# Tuning a nanobody against a 4-vinyl reductase domain protein

The target is a 4-vinyl reductase (4VR) domain-containing protein from a Chloroflexota bacterium.

Target sequence: MADIKKIVIERDLNPYHSFFASFFAGLGELGMLNQGSINIVAKRAADYLYSYLDAKEILPDMNAVPGDTKLEIIKNLIMYVNKILTMVGEYDLQEAGDNKVVLLIEGNTCRICPKGVGGAAVKGTLCPIPSLLEALINMIAQKDMLELITPGIEKEGSTCKAYFKVLN

Starting nanobody sequence: QVQLVESGGGLVQAGDSLRLSCAASGRTDKDFVMGWFRQAPGKERERVASIMVRVDIIDYADSVKGRFTISRDNAKRTLYLQMNTLKPEDTAVYYCAAAIRNEPWYWGQGTQVTVSS

Predicted complex (target, then binder):
Amino acid sequence: MADIKKIVIERDLNPYHSFFASFFAGLGELGMLNQGSINIVAKRAADYLYSYLDAKEILPDMNAVPGDTKLEIIKNLIMYVNKILTMVGEYDLQEAGDNKVVLLIEGNTCRICPKGVGGAAVKGTLCPIPSLLEALINMIAQKDMLELITPGIEKEGSTCKAYFKVLN
Amino acid sequence: QVQLVESGGGLVQAGDSLRLSCAASGRTDKDFVMGWFRQAPGKERERVASIMVRVDIIDYADSVKGRFTISRDNAKRTLYLQMNTLKPEDTAVYYCAAAIRNEPWYWGQGTQVTVSS
Repeated sequence: MADIKKIVIERDLNPYHSFFASFFAGLGELGMLNQGSINIVAKRAADYLYSYLDAKEILPDMNAVPGDTKLEIIKNLIMYVNKILTMVGEYDLQEAGDNKVVLLIEGNTCRICPKGVGGAAVKGTLCPIPSLLEALINMIAQKDMLELITPGIEKEGSTCKAYFKVLN
Repeated sequence: QVQLVESGGGLVQAGDSLRLSCAASGRTDKDFVMGWFRQAPGKERERVASIMVRVDIIDYADSVKGRFTISRDNAKRTLYLQMNTLKPEDTAVYYCAAAIRNEPWYWGQGTQVTVSS
């Protein structure tokens, strides 16, 4: 059993981080949510979040997102979204060759993980972040800019990795 | 409408510092991005530094990282560019710019910065 008090304090969780992680952990343990279905749910949530950003008049204009390269533009856009949603603490976006990028997340700074924060005892991964970002960024861009390559997240030690193909 | 007025340009020597200011007026409560651009003679206008004002995310062109600092005084509606360790290749007209969603960029008149060797 994870030390919930330690996680809440060290990752600076708010009530909504805690609710999201624990609620989805419960669905995962009931067999009602897995990596495939959380990808679908995350895309549905991206629809709502797009409308939320629009309603709050904080929806980014792609033509004004800073950056000298497409990687820099996408990285700044991910940073913008995470400043609002506060899903992860430490992360980076790097080139991965062949028009691919990799999102690197320090998993012990993730605030919404159903397994790492919510304590879900399920096999495999259960991460909504890559599909959420794919869908939300594509909606902000008003075109298919990113395509998630893997079914979800890949873990390497404490690092969570998501690979995207960068499209035109 | 947004109006932008730059100031602080001038002639300096290589290695010197200079601080540019941009006074913003009008509909600045809806800014998405503010930034500094520059255009050297015979070259295209290029981005120098930008700030996504809603979230304070700052981005610099590689050529100025570590030397230039962008900042904003929200109360005074003023954008600053602190330029340290100036080089002759920084010689350009510097423009303040602002972007509001679904509108063309707003530009100031420009201020000349000349860095002599």

The site combines a loop stretch of the target, from E57 to D68, with helical residues including N76, M79, Y80 and K83. The loop mixes acidic side chains (E57, D61, D68) with nonpolar ones (I58, P60, A64, P66). The nanobody's binding loops, or CDRs, share this surface: CDR1 and CDR3 mainly meet the loop, while CDR2 spans loop and helix.

Numbering is sequential along each chain and follows no antibody scheme. All structures and changes in binding here are computed, not measured. Each candidate mutates the best binder so far, called the baseline.

## 1. V33P

Carrying V33P, the binder is predicted to attach far less firmly. Its V33, in CDR1, rests against the target's A64, but the proline variant cannot be placed reliably on the target. Proline removes a backbone NH and restricts the chain, which may distort the end of CDR1.

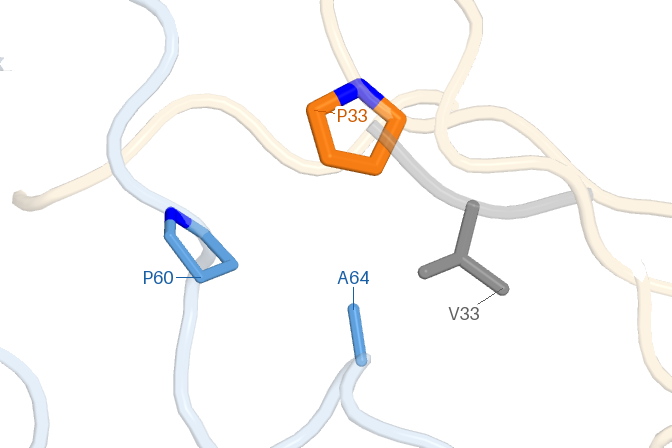
V33P near the target's P60 and A64, with the old side chain in gray, the new one in orange and target residues in blue. Throughout, dashed lines are the polar contacts of just the one model drawn; some don't hold up in repeat predictions, and the text doesn't count them.

## 2. V33T, R54E and D56N

Following V33T, R54E and D56N, the complex is expected to be less stable. In the baseline, binder V33 touches target A64, binder R54 lies against target I58 and Y80, and binder D56 has no lasting partner. No dependable pose emerges for the candidate. Reversing a positive charge near an acidic loop could hurt, though these mutations cannot be judged separately.

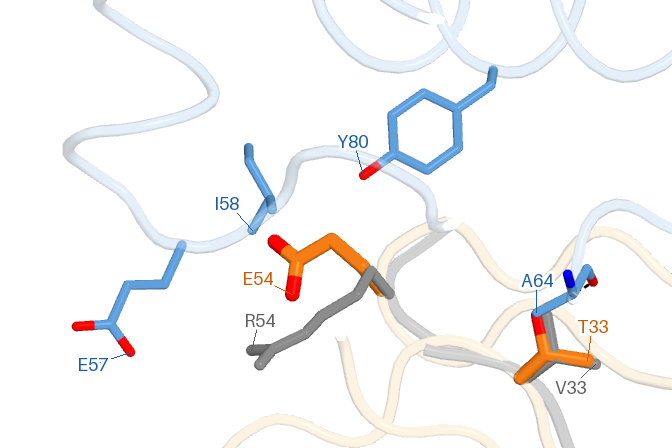
R54E and V33T with the target's E57, I58, A64 and Y80.

## 3. M52L

M52L versus the baseline: a large predicted advantage to the baseline. The binder's M52, in CDR2, contacts the target's P66 and Y80, linking loop and helix. With leucine, the binding arrangement becomes uncertain. Both residues are hydrophobic, so methionine's flexible, unbranched shape may be what matters.

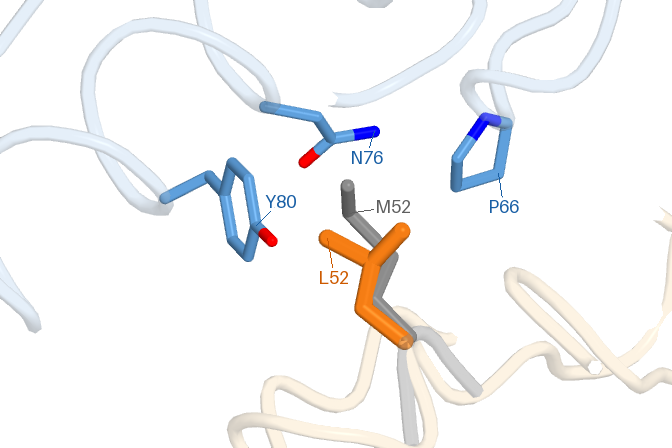
M52L with the target's P66, N76 and Y80.

## 4. V33Y, D59H and W105V

With V33Y, D59H and W105V, the modelled interaction is greatly weakened. The binder's V33 and W105 both touch target A64, while its D59 meets target P66 and hydrogen-bonds to N76. Resizing both partners of that alanine may spoil the fit, but there is no trustworthy pose to confirm it.

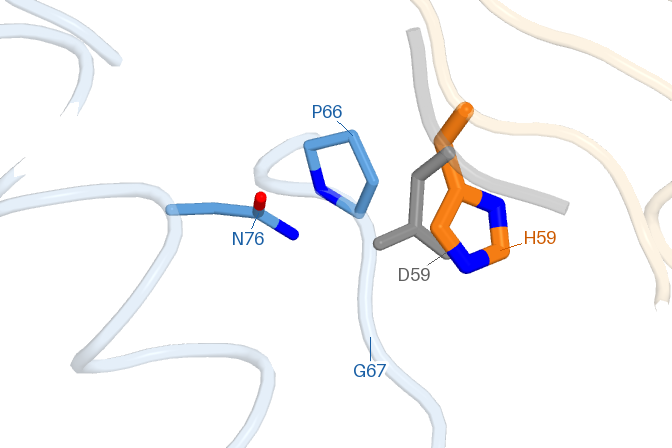
D59H with the target's P66, G67 and N76.

## 5. D31L, D56G and N102G

The computed verdict on D31L, D56G and N102G is a gain, and this becomes the baseline. Binder positions 31 and 56 have no consistent target contact before or after. Position 102, in CDR3, keeps its backbone hydrogen bond to target D61, which needs no side chain. Elsewhere, binder R54 loses touch with target I58. These contacts do not explain the improvement, although the glycines might let their loops turn more comfortably.

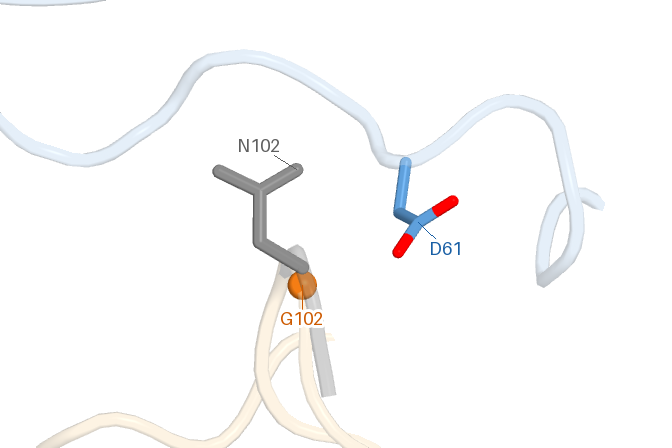
N102G with the target's D61.

## 6. F32M and V55L

Carrying F32M and V55L, the binder is expected to hold on much less firmly. Its F32 ring sits against the target's P60, A64 and Y80, and its V55 against the target's Y80 and K83. The candidate finds no convincing placement. Both swaps preserve hydrophobicity, suggesting that shape matters at one or both positions.

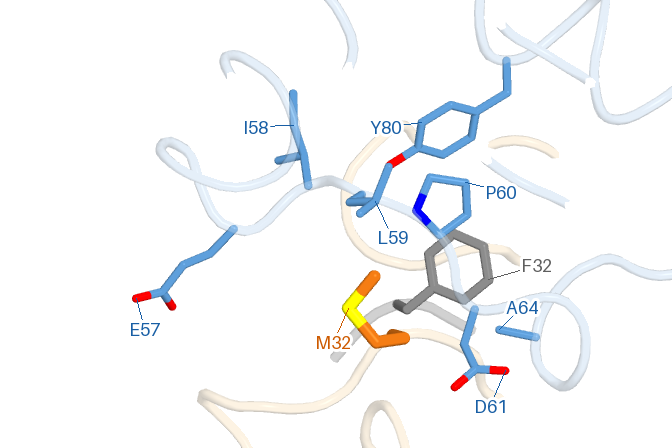
F32M with target residues including P60, D61, A64 and Y80.

## 7. K30R and A99K

Following K30R and A99K, the complex is predicted to be more stable, and both mutations join the baseline. Arginine at binder position 30 keeps the salt bridge lysine made with target E57. In CDR3, A99 only grazes target A64, whereas K99 lies against it and adds a salt bridge to target D61. Lysine's long hydrocarbon stem and positive tip suit this mixed surface. The new bridge is a plausible source of the gain, though neither mutation is tested alone.

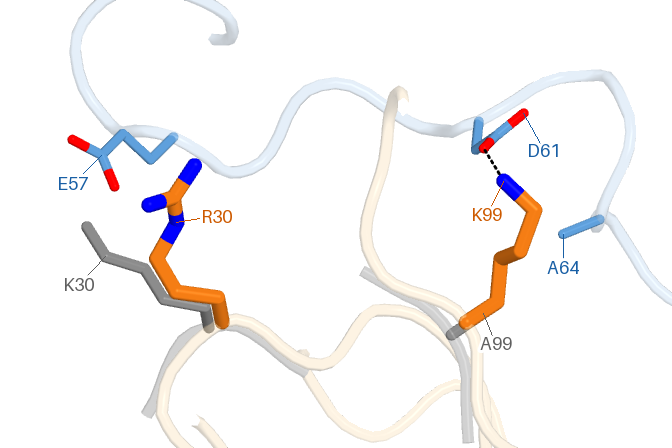
A99K and K30R with the target's E57, D61 and A64.

## 8. V53P

V53P versus the baseline: the predicted advantage goes to the candidate, which is carried forward. This CDR2 position makes no persistent target contact as either residue. The only new proximity puts binder D62 near target D68, a like-charge pairing that cannot explain a gain. Proline may instead steady the loop between the binder's M52 and R54.

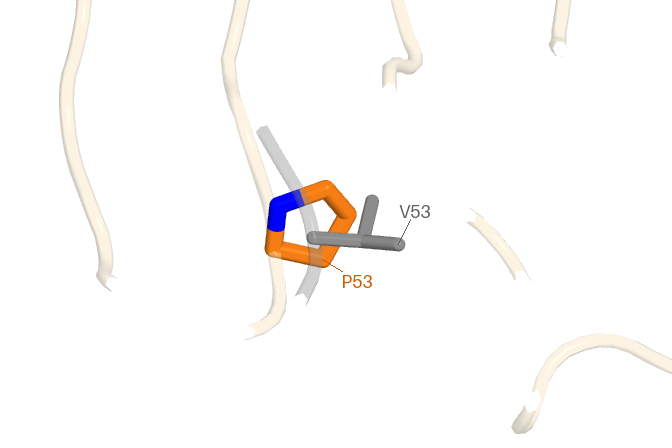
V53P, with no target residue near enough to be drawn.

## 9. F32L, V55A and R101Y

With F32L, V55A and R101Y, the predicted interaction is weakened. Binder F32 reaches the target's P60, D61, A64, V65 and Y80, while leucine meets only I58. Binder A55 still touches target Y80 and K83. Binder R101 contacts target L59 and D61 and hydrogen-bonds to the P60 backbone; tyrosine instead bonds to target D54 and lies against E57 and L59. The new contacts apparently fail to make up for those lost.

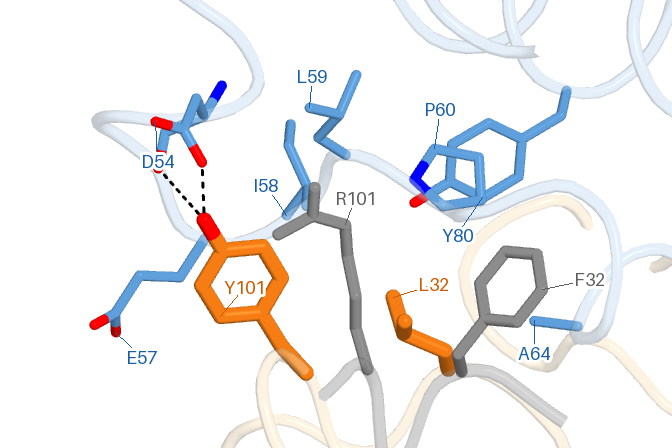
F32L and R101Y with target residues including D54, E57, I58, L59 and P60.

## 10. M52F, R54L and G56D

For M52F, R54L and G56D, the computed verdict is a large loss. Binder F52 keeps methionine's contacts with target P66 and Y80 and adds V65, which binder F32 no longer reaches. Binder L54 touches target I58, as arginine does in the current baseline, and binder position 56 still has no regular partner. The added ring may crowd F32, and the shift toward negative charge may suit the acidic loop poorly.

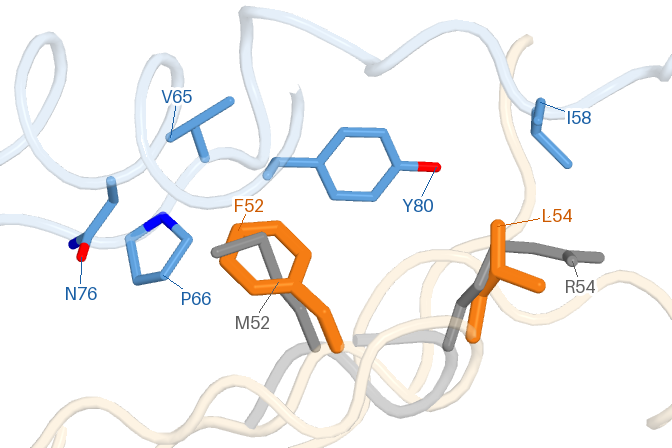
M52F and R54L with the target's I58, V65, P66, N76 and Y80.

## 11. R30N and F32M

Carrying R30N and F32M, the binder is predicted to grip far less firmly. Asparagine cannot reproduce R30's salt bridge to target E57, and methionine lacks the flat ring that spans the target's loop and Y80. Either could matter, but the pose is too uncertain to show new contacts.

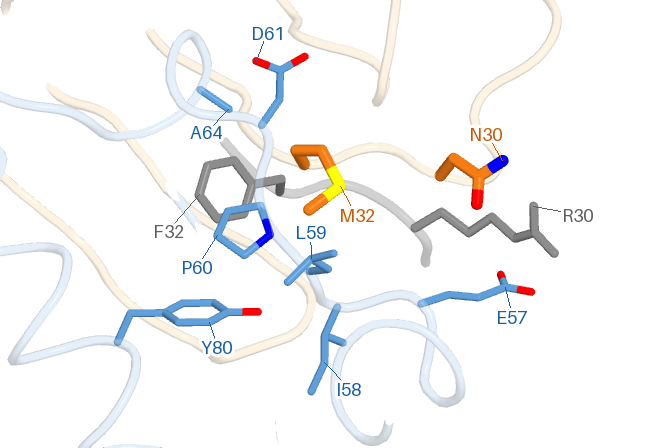
F32M and R30N with target residues including E57, P60, A64 and Y80.

## 12. R54P

Following R54P, the modelled complex is less stable. Proline keeps arginine's contact with target I58 and adds Y80, while binder V55 gains target I84. However, binder R101 loses its hydrogen bond to the target's P60 backbone. That loss, the missing positive charge or the stiffness of consecutive prolines may outweigh the extra packing.

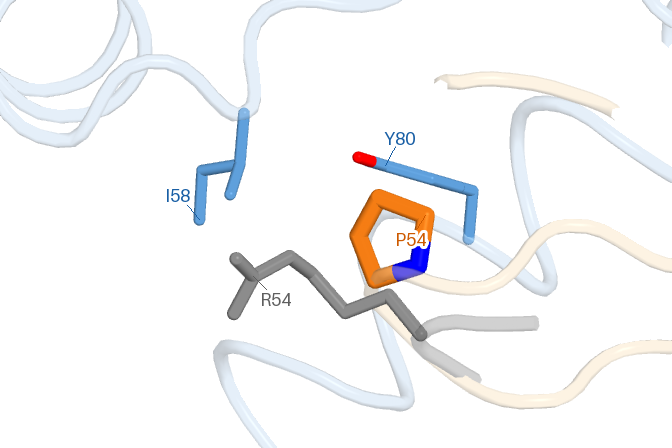
R54P with the target's I58 and Y80.

## 13. I57F

I57F versus the baseline: predicted binding strongly favors the baseline. The binder's I57, in CDR2, nestles against M79, Y80 and K83 on the target's helix. With phenylalanine, no reliable complex emerges, possibly because the rigid ring is too bulky for that space.

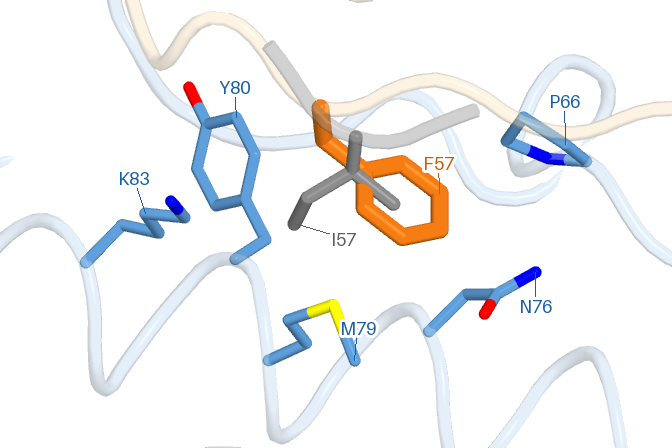
I57F with the target's P66, N76, M79, Y80 and K83.

## 14. R54M and R101W

With R54M and R101W, the computed interaction is much weaker. Binder position 54 extends its reach from target I58 to include Y80 and I84. At binder position 101, tryptophan leaves target D61 and the P60 backbone, instead touching the target's E57 and I58 and hydrogen-bonding to its L59 backbone. Binder F32 also loses target V65. Removing two positive charges beside an acidic loop may cost more than hydrophobic contact returns.

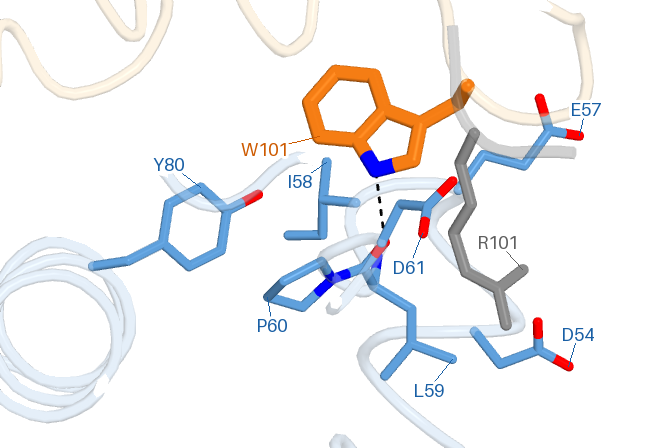
R101W with target residues including E57, I58, L59, P60 and D61.

## 15. F32E, R54I and I57H

The predicted verdict on F32E, R54I and I57H is a heavy loss. Binder E32 hydrogen-bonds to the backbone of target D61, but puts a negative charge beside that aspartate and retains only target A64 from the ring's packing. Binder I54 still meets target I58. Binder H57 keeps target M79 and bonds to N76, while giving up Y80 and K83. Charge repulsion and poorer coverage of target Y80 probably both contribute.

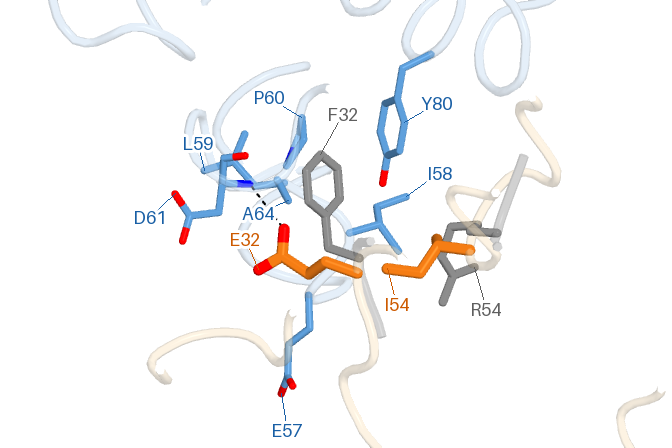
F32E and R54I with target residues including I58, D61, A64 and Y80.

## 16. M52L and P53V

Carrying M52L and P53V, the binder is expected to attach far more weakly. Its L52 still touches target P66 and Y80, and its position 53 still lacks a steady partner, though binder R47 loses target G67. These contacts hardly explain so large a drop. The result does agree with candidates 3 and 8, which favor methionine and proline at these positions.

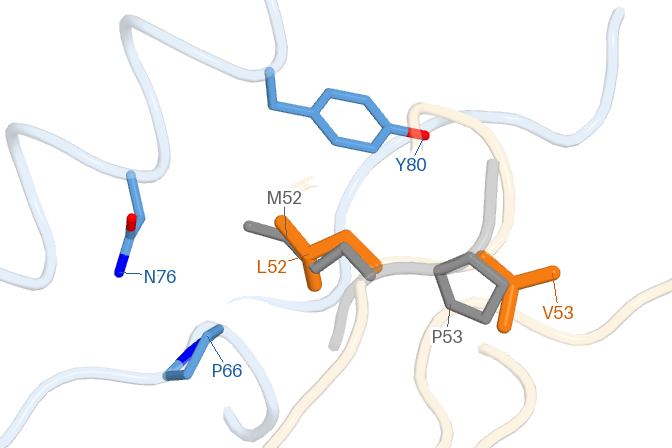
M52L and P53V with the target's P66, N76 and Y80.

## 17. F32L, V55F and I57V

Following F32L, V55F and I57V, the complex is predicted to be far less stable. All three original binder residues contact target Y80. Shrinking two and enlarging the other may break their fit around the tyrosine, though the candidate's placement remains unresolved.

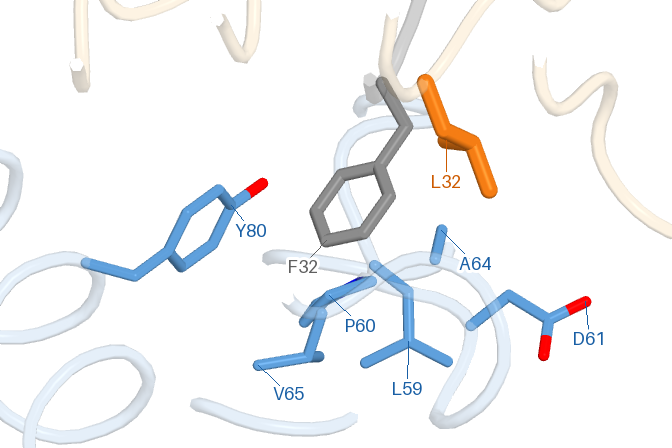
F32L with the target's L59, P60, D61, A64, V65 and Y80.

## 18. F32H, R54V and D59P

With F32H, R54V and D59P, the modelled interaction is sharply weakened, and no pose can be trusted. Histidine makes the binder's broadly contacting F32 ring smaller and more polar, valine removes a positive charge beside target I58, and proline cannot supply aspartate's hydrogen bond to target N76. Any of these could contribute.

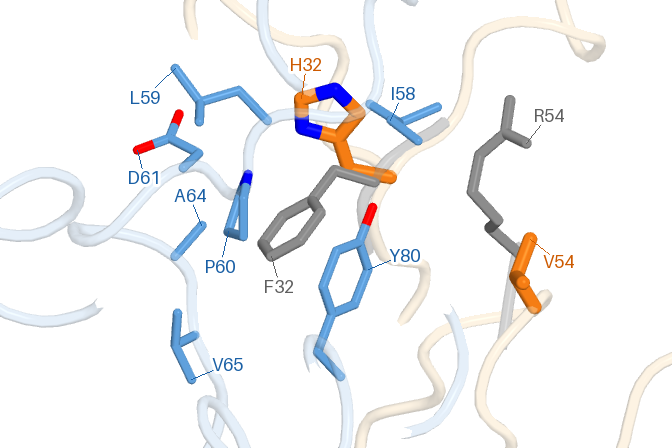
F32H and R54V laid onto the baseline's pose, with target residues including I58, P60, D61, A64 and Y80.

## What this target wants

The best design is candidate 8, carrying K30R, D31L, V53P, D56G, A99K and N102G. It is predicted to bind far better than the starting nanobody, and its interface is modelled with confidence.

Final sequence: QVQLVESGGGLVQAGDSLRLSCAASGRTDRLFVMGWFRQAPGKERERVASIMPRVGIIDYADSVKGRFTISRDNAKRTLYLQMNTLKPEDTAVYYCAAKIRGEPWYWGQGTQVTVSS

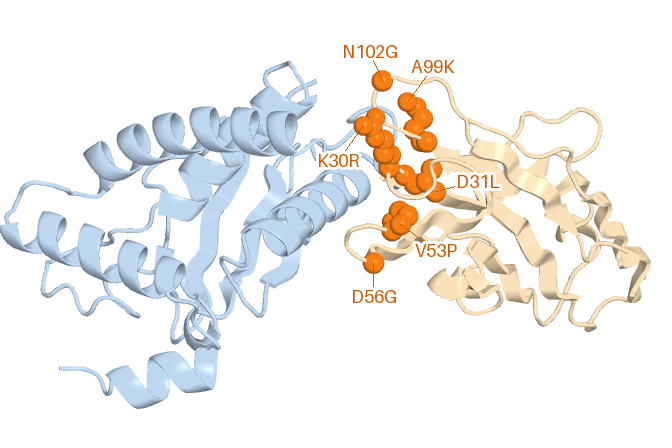
The whole final complex, with the target in pale blue, the binder in pale orange and side chains that differ from the start as orange spheres.

The predictions favor a closely fitted hydrophobic patch around the target's Y80 and neighboring loop. On the binder, that means phenylalanine at 32, flexible methionine at 52 and compact, branched side chains at 33, 55 and 57. Single mutations support keeping V33, M52 and I57, while the evidence for F32 and V55 comes only from combinations.

Along the acidic loop, they favor long, positive side chains: binder R30 pairs with target E57, binder K99 with target D61, and binder R101 reaches the target's P60 backbone. The framework's R47, never mutated, adds a salt bridge to target D68. Proline at binder position 53 also improves predicted binding, perhaps by shaping CDR2.

The predictions argue against proline at binder positions 33 and 54, leucine at 52 and phenylalanine at 57. Every candidate that replaces F32 or removes a positive charge also fares worse, even when it gains new contacts. The favored binder preserves the shape of the hydrophobic patch and complements the negative charges around it.